# Nanobody variants against a Metabacillus DUF4912 protein

The target is a DUF4912 domain-containing protein from Metabacillus: MKPIENSKTTNIIRAQSTFCEDSLKIIAYPTCLLITWNILSTTKILLENILGEQFNDLHMRVILSKKSKQEQMTDFFISDPSGVLHLATIPTGIYNCELVVSNSHNETITVKRSNTIHFLQSKNHRCKEIQWEQLIDDPQMWLQAYSGYTVYE

The starting nanobody, numbered sequentially along its chain: QVQLVESGGGLVQAGDSLRLACAASGITGSLAYTGWFRQAPGKEREYIARISYDGSSTYYADSVKGRYTISRDNAKNTAYLQMNSLKPEDTANYYCAAIVKSGGTSSNVYQLYWGQGTQVTVSS

Structure prediction before any mutation:
Amino acid sequence: MKPIENSKTTNIIRAQSTFCEDSLKIIAYPTCLLITWNILSTTKILLENILGEQFNDLHMRVILSKKSKQEQMTDFFISDPSGVLHLATIPTGIYNCELVVSNSHNETITVKRSNTIHFLQSKNHRCKEIQWEQLIDDPQMWLQAYSGYTVYE
Amino acid sequence: QVQLVESGGGLVQAGDSLRLACAASGITGSLAYTGWFRQAPGKEREYIARISYDGSSTYYADSVKGRYTISRDNAKNTAYLQMNSLKPEDTANYYCAAIVKSGGTSSNVYQLYWGQGTQVTVSS
């Protein structure tokens, strides 16, 4: 099965009008991690001003770090100032992440660092690669859909 | 740990002046840019001023141009916002933001930090 290239923009999300600050959070659920983020419009303006490119031309990433003796990092390219990453097949470990924005000259600004969580993985997964997707809908709607699970920090 | 601390806010009367300071501590590299934002009650946060490390690049929003002056003291890792001819509409919580370059000059890695804000209230 070919990987589905997700070319959709998630411009339908209006999350910035309800937030007082930039955010980046990891939320642990029994079988997955959700990573939520929001970048304020004033932060977008600052980033454009400093990096010298329009926000839509900048490259946004979430960098997931697993704490260990040999720290492991995974980059997820994302396309919107707010959104949710759904991560499956995550090994047991202690995780945090950073949201970073780069211009075409590889100048990179770390916008936010997340909380740290301890994720306990079920042994039933045999996949060695992290399976992930960026969710299209409002982050608040996804958090409500996952409500009822314990969220560790 | 880099921390930004705003100071210099307070209650003043229309026509008065105030000088805000944004002091950065825990810097292992250098301040590349410092910017000032403000948020009045019930309003969106507004980008009002910015200065580069060497002071050669400045920005002012039209709402404050001519009344506010941004400056910096690189030895103290501190940026200043001199606010003159204050008006009641300047009443807001004032935030600084800083872009800090990681240690060493060969890196293009920067970090954005926000201060917690300082309140300025201008009575008529």

All structures and binding effects here are computed predictions, not experimental findings.

## The CDRs against the target's strand and helix

Say we engineer Ser102Lys and Val109Asp into the binder's CDR3. Is the prediction gain, loss or no real change?

Result: Gain, and this variant becomes the running best. Ser102 has no steady contact, whereas Lys102 hydrogen-bonds to target Thr110, though near the like-charged target Arg113. Asp109, like valine, only grazes target Thr108, and binder Trp114 loses its hydrogen bond to target Asp22. Lysine's reach may help, but neither change is isolated.

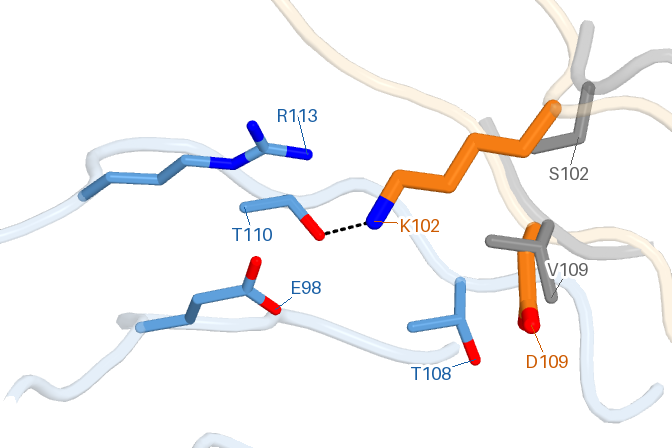
Ser102Lys and Val109Asp near target Thr108, Thr110 and Arg113, with old side chains gray, new ones orange and target residues blue. The close-ups each come from a single predicted structure, whose polar contacts are dashed; the discussion ignores those that don't recur across predictions.

Are Tyr33Phe in CDR1 and Ile99Leu in CDR3 likely to hurt the interaction?

Result: Yes, they likely do. Tyr33 rests against Ile50 on the target helix, a contact Phe33 does not hold. Leu99 reaches both Ile50 and target Ile109, but binder Tyr110 loses Ile109, so the reshuffled hydrophobic packing may fit less well.

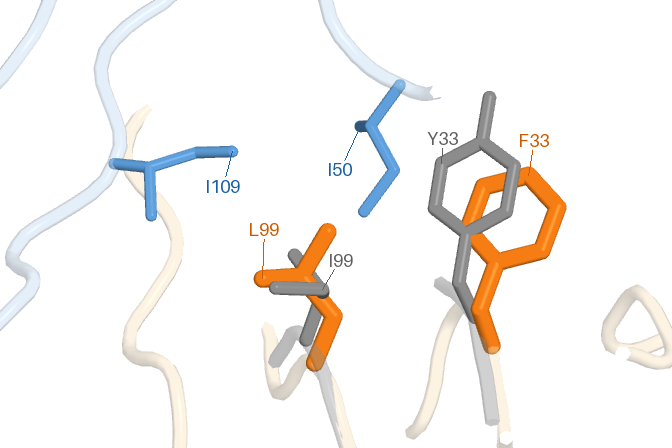
Tyr33Phe and Ile99Leu with target Ile50 and Ile109.

What does Lys102Arg do to predicted affinity?

Result: It leaves it about the same, so Lys102 stays. Arginine gives up the hydrogen bond to target Thr110 and lies against target Arg113, still like-charged, while binder Trp114 regains target Asp22. These effects may cancel, or may each matter little.

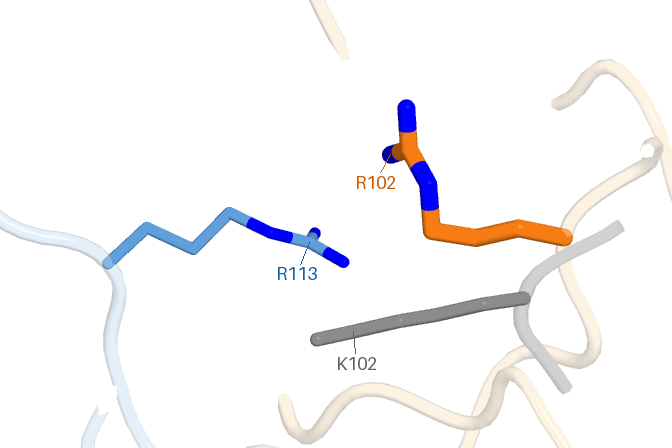
Lys102Arg beside target Arg113, with the old binder laid onto the new pose.

If Tyr33Leu and Asn108Lys, in CDR3, were adopted, would they be worth keeping?

Result: No, predicted binding declines sharply, and the binder cannot be placed reliably. In the running best, Tyr33 meets target Ile50, while Asn108 touches target Glu107 and pairs backbones with target Thr108. A lysine near glutamate sounds attractive, but its length, or the lost aromatic ring, may outweigh that.

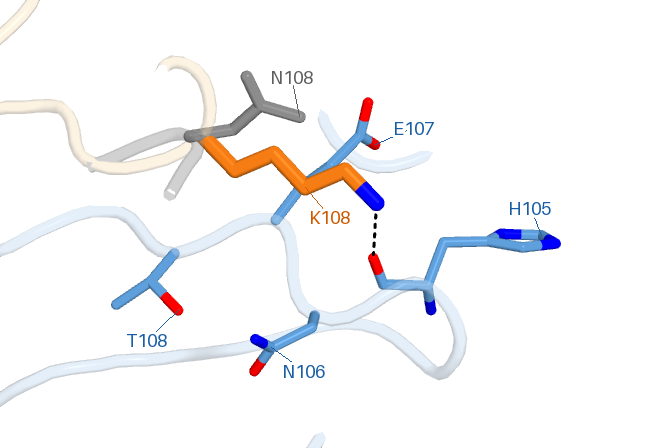
Asn108Lys near target His105, Asn106, Glu107 and Thr108.

Suppose we introduce Arg50Lys in CDR2 together with Ile99Lys. How does modelled binding respond?

Result: A large loss, with no trustworthy pose. Binder Arg50 normally hydrogen-bonds to target Asn49 and touches target Ile50, while Ile99 covers target Ile109. Lysine may miss arginine's contacts, and at 99 it would bring charge onto a hydrophobic patch.

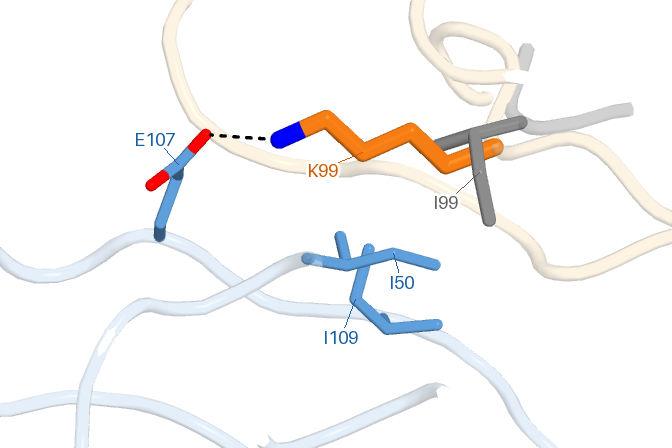
Ile99Lys among target Ile50, Glu107 and Ile109.

## The backbone pairing in CDR3

Would Tyr110Phe with Leu112Met be expected to harm binding?

Result: Yes, it probably would. Both positions keep their backbone hydrogen bonds to the target strand, though Phe110 loses side-chain contact with target Thr108. Met112 trades target Val111 for target Thr43, Leu46, Leu47 and Ile109. Touching more residues need not mean fitting better, and the contacts do not settle which change is responsible.

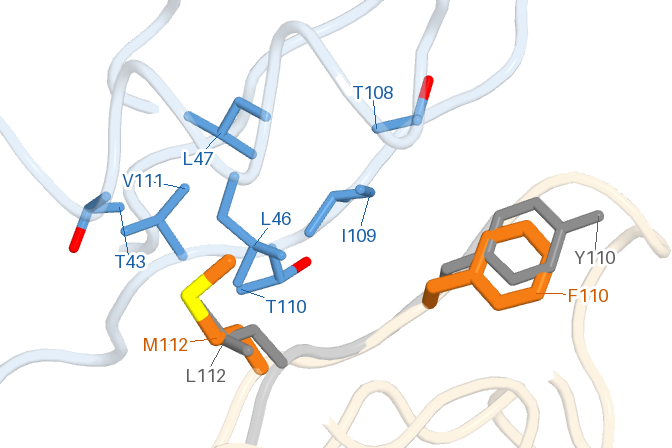
Tyr110Phe and Leu112Met with target Thr43, Leu46, Leu47, Ile109 and Val111.

How do Asp109Tyr and Tyr110Phe affect computed affinity?

Result: They raise it, and both enter the running best. Tyr109 lies against target Thr108, which aspartate only brushed. Phe110 lets go of that side chain but retains target Ile109 and the backbone bonds. The new ring plausibly covers the strand better, although the gain belongs to the pair.

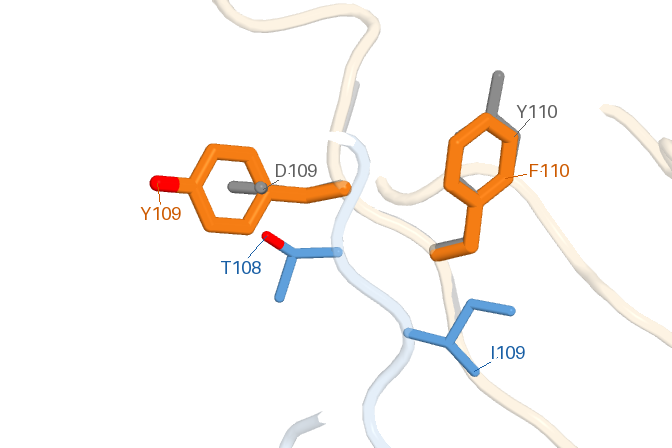
Asp109Tyr and Tyr110Phe beside target Thr108 and Ile109.

Would the CDR3 changes Val100Ile and Phe110Lys be worth adopting?

Result: No, predicted binding declines. Neither residue at 100 holds a steady contact. Lys110 loses target Ile109 and the backbone bond to target Thr108. The pose shifts, with binder Asn108 leaving the strand and framework Arg45 releasing the backbone of target Cys20. The ring may help hold the loop in place.

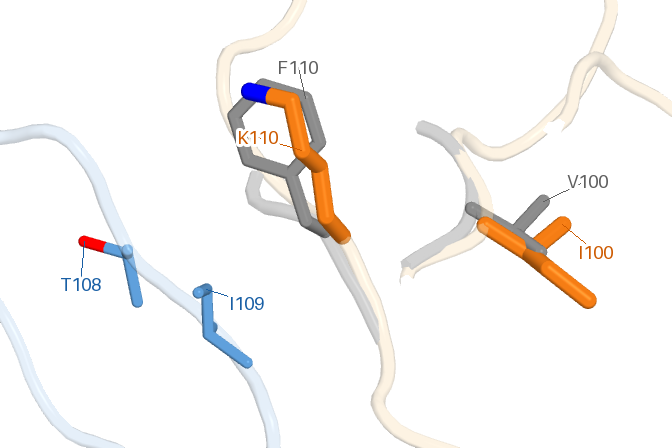
Val100Ile and Phe110Lys with target Thr108 and Ile109.

## Binder position 108 and the surrounding surface

Say we put Tyr59His into CDR2 and Asn108Tyr into CDR3. Does the model show gain, loss or neither?

Result: A large loss, leaving no dependable pose. Tyr59 only skims target Asn49, whereas Asn108 nestles against target Asn106 and Glu107. A bulky ring could crowd that spot, though His59 may contribute.

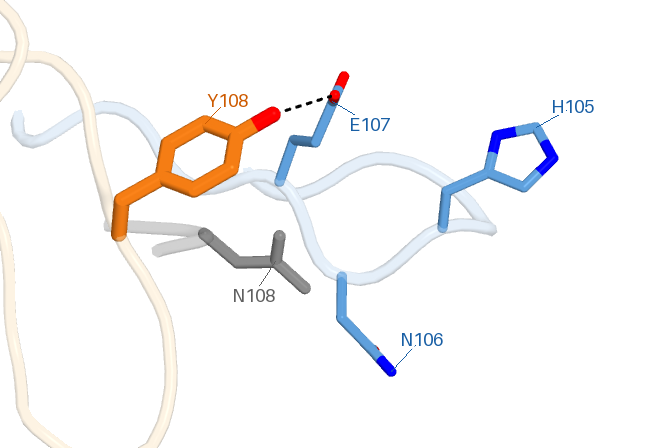
Asn108Tyr near target His105, Asn106 and Glu107.

Is Asn108Asp alone likely to hurt the interaction?

Result: Yes, severely, and the predicted placement is again unreliable. Aspartate has nearly asparagine's shape, but it lacks the amide's hydrogen-bond donor and brings negative charge near target Glu107. Since lysine and tyrosine also appear in poor variants, the site seems to need both compactness and neutrality.

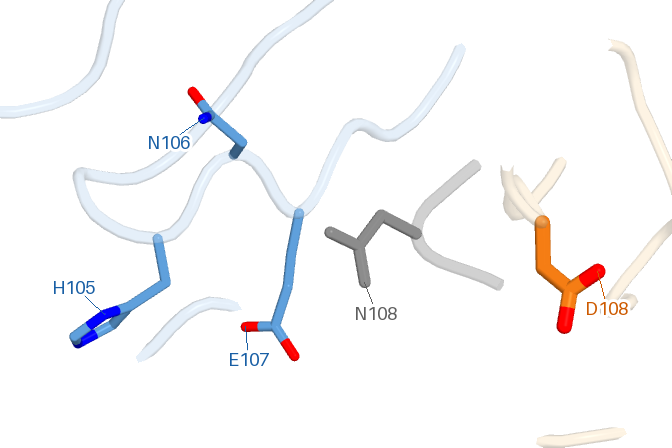
Asn108Asp near target His105, Asn106 and Glu107, with the variant laid onto the earlier design's pose.

What do Ile99Val and Phe110Lys do to expected affinity?

Result: They reduce it. Val99 keeps contact with target Ile109, but Lys110 loses it. The pose shifts and binder Asn108 and Arg45 detach again, though binder Tyr109 gains a hydrogen bond to target Arg113. The same pattern with a different partner change points toward Lys110.

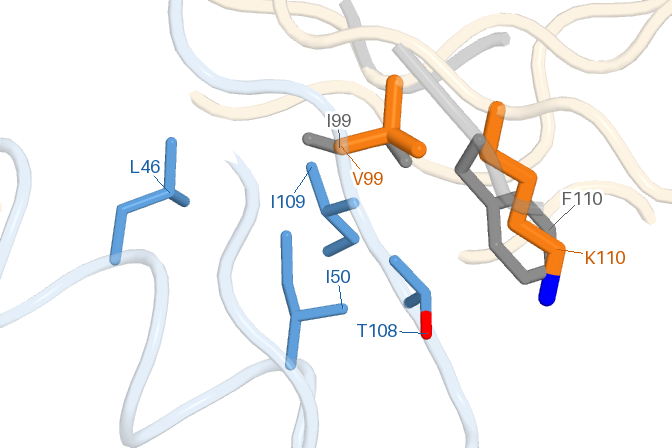
Ile99Val and Phe110Lys with target Leu46, Ile50, Thr108 and Ile109.

If Asn108His and Gln111His were made in CDR3, should they stay?

Result: No, modelled binding falls steeply. His108 loses target Asn106, Glu107 and the backbone bond to target Thr108, and binder Arg50 slips off target Ile50. His111 keeps glutamine's contacts with target Thr110 and Arg113 and adds a hydrogen bond to the latter, making position 108 the likelier cause.

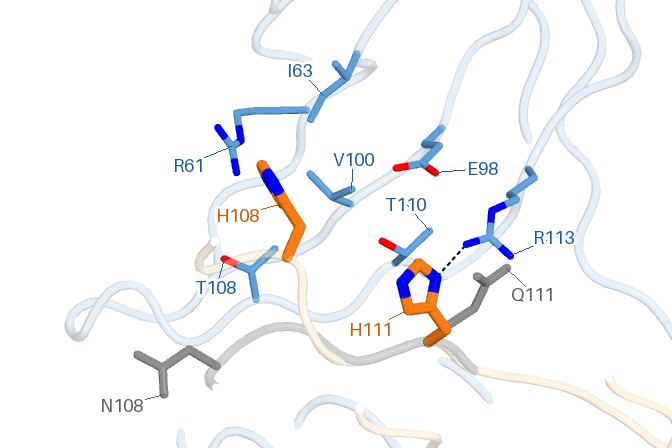
Asn108His and Gln111His near target Thr108, Thr110 and Arg113, with the old binder laid onto the new pose.

## Binder positions 109 to 112 and their partners

Say we engineer in Phe110Thr and Leu112Asp. Which way does predicted binding move?

Result: Far down, with no credible pose. Phe110 ordinarily covers target Ile109, and Leu112 sits against target Leu46 and Val111, between helix and strand. Small polar replacements probably leave this hydrophobic surface poorly covered, and burying aspartate is costly.

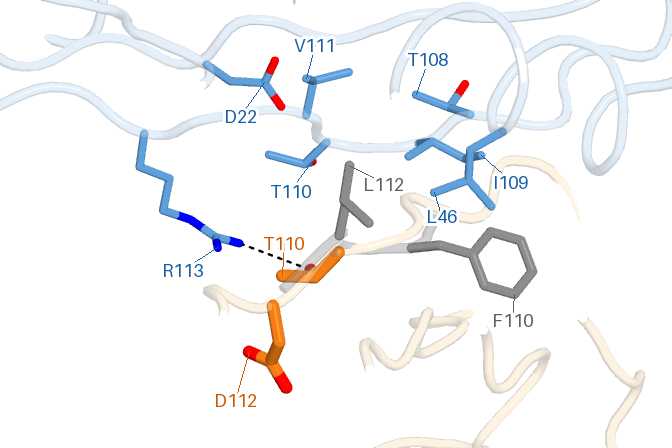
Phe110Thr and Leu112Asp near target Leu46, Ile109 and Val111.

Are Arg50Thr and Leu112Gln expected to weaken the interaction?

Result: Yes, greatly, and the binder's position becomes uncertain. Threonine is probably too short to reach target Asn49 as arginine does. Glutamine is uncharged but still polar, and likely a poor substitute for leucine against target Leu46 and Val111. Either could account for the loss.

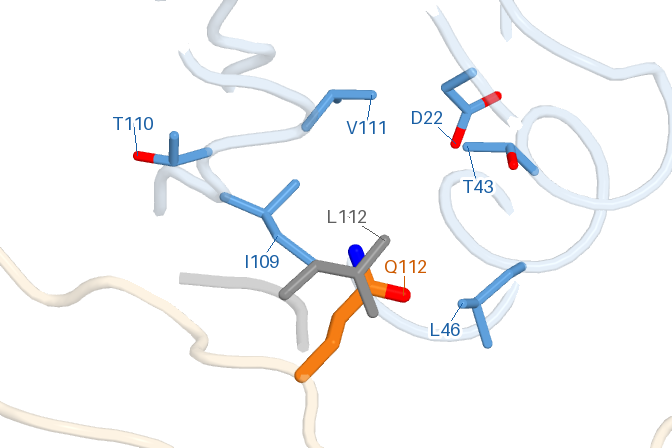
Leu112Gln near target Thr43, Leu46, Ile109 and Val111.

What happens to computed affinity with Tyr109Ile and Phe110Tyr?

Result: It drops sharply. Ile109 only grazes target Thr108, where tyrosine made firm contact, and binder Arg45 loses its bond to target Cys20. Tyr110 preserves phenylalanine's contacts and was present in earlier running bests, which casts suspicion on Ile109. These modest differences do not explain the size of the drop.

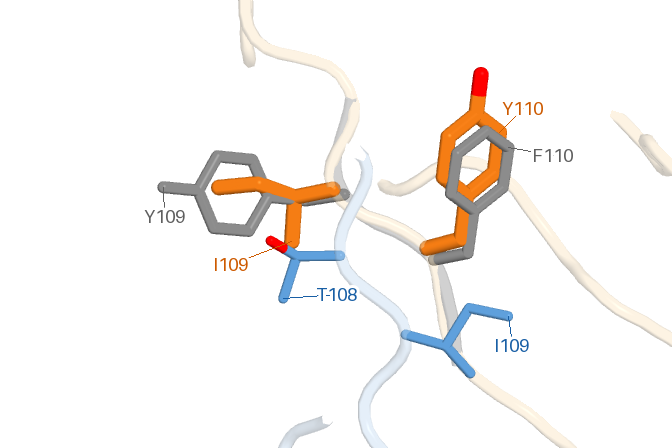
Tyr109Ile and Phe110Tyr beside target Thr108 and Ile109.

If Gln111Glu were adopted, would it be worth keeping?

Result: Yes, predicted binding improves, and it joins the running best. Glutamate keeps glutamine's contacts with target Thr110 and Arg113 and adds a salt bridge to Arg113. With shape almost unchanged and nothing else altered, the complementary charge is the likely reason.

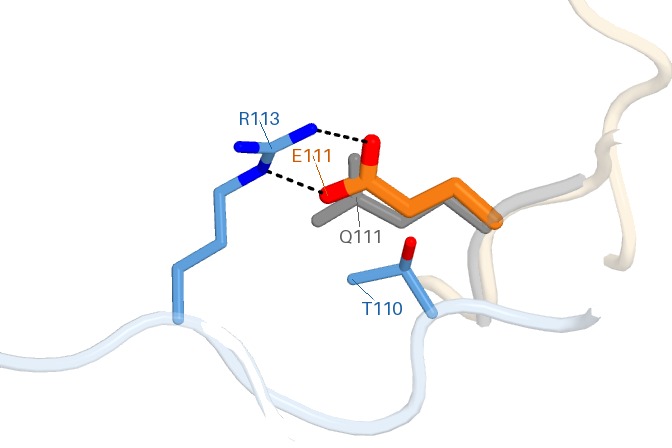
Gln111Glu beside target Thr110 and Arg113.

## The interface as a whole

The best design overall carries Ser102Lys, Val109Tyr, Tyr110Phe and Gln111Glu. It has a confidently modelled interface and is predicted to bind far better than the start.

Its sequence is: QVQLVESGGGLVQAGDSLRLACAASGITGSLAYTGWFRQAPGKEREYIARISYDGSSTYYADSVKGRYTISRDNAKNTAYLQMNSLKPEDTANYYCAAIVKKGGTSSNYFELYWGQGTQVTVSS

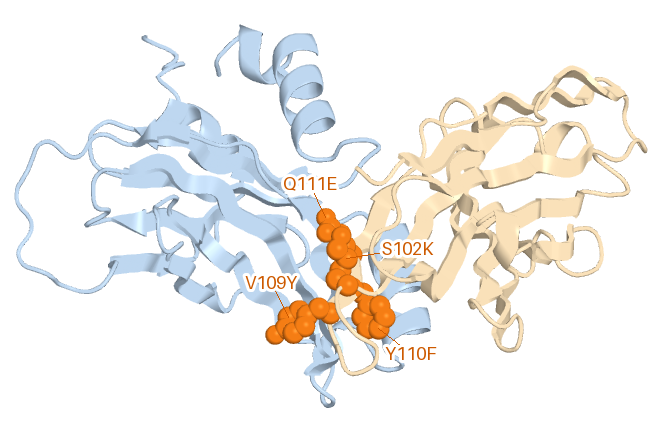
The final complex, with target pale blue, binder pale orange and side chains that differ from the start as orange spheres.

The predictions favor a CDR3 that pairs its backbone with target Thr108 and Thr110 through binder positions 108, 110 and 112. Along that stretch they favor a compact, neutral asparagine at 108, tyrosine at 109 over target Thr108, an aromatic ring at 110 against target Ile109, glutamate at 111 facing target Arg113, and leucine at 112 against target Leu46 and Val111. Binder Ile99 also covers target Ile109, while position 102 accepts lysine or arginine.

On the target helix, the predictions favor keeping binder Tyr33 and Arg50 around target Asn49 and Ile50. Framework Phe37 and Tyr47 cover target Thr42 and Leu46, though neither is varied.

They disfavor charge or bulk at binder position 108, and polar or charged side chains at 99, 110 and 112. Only Asn108Asp shows a loss on its own, so the other cautions rest on paired changes.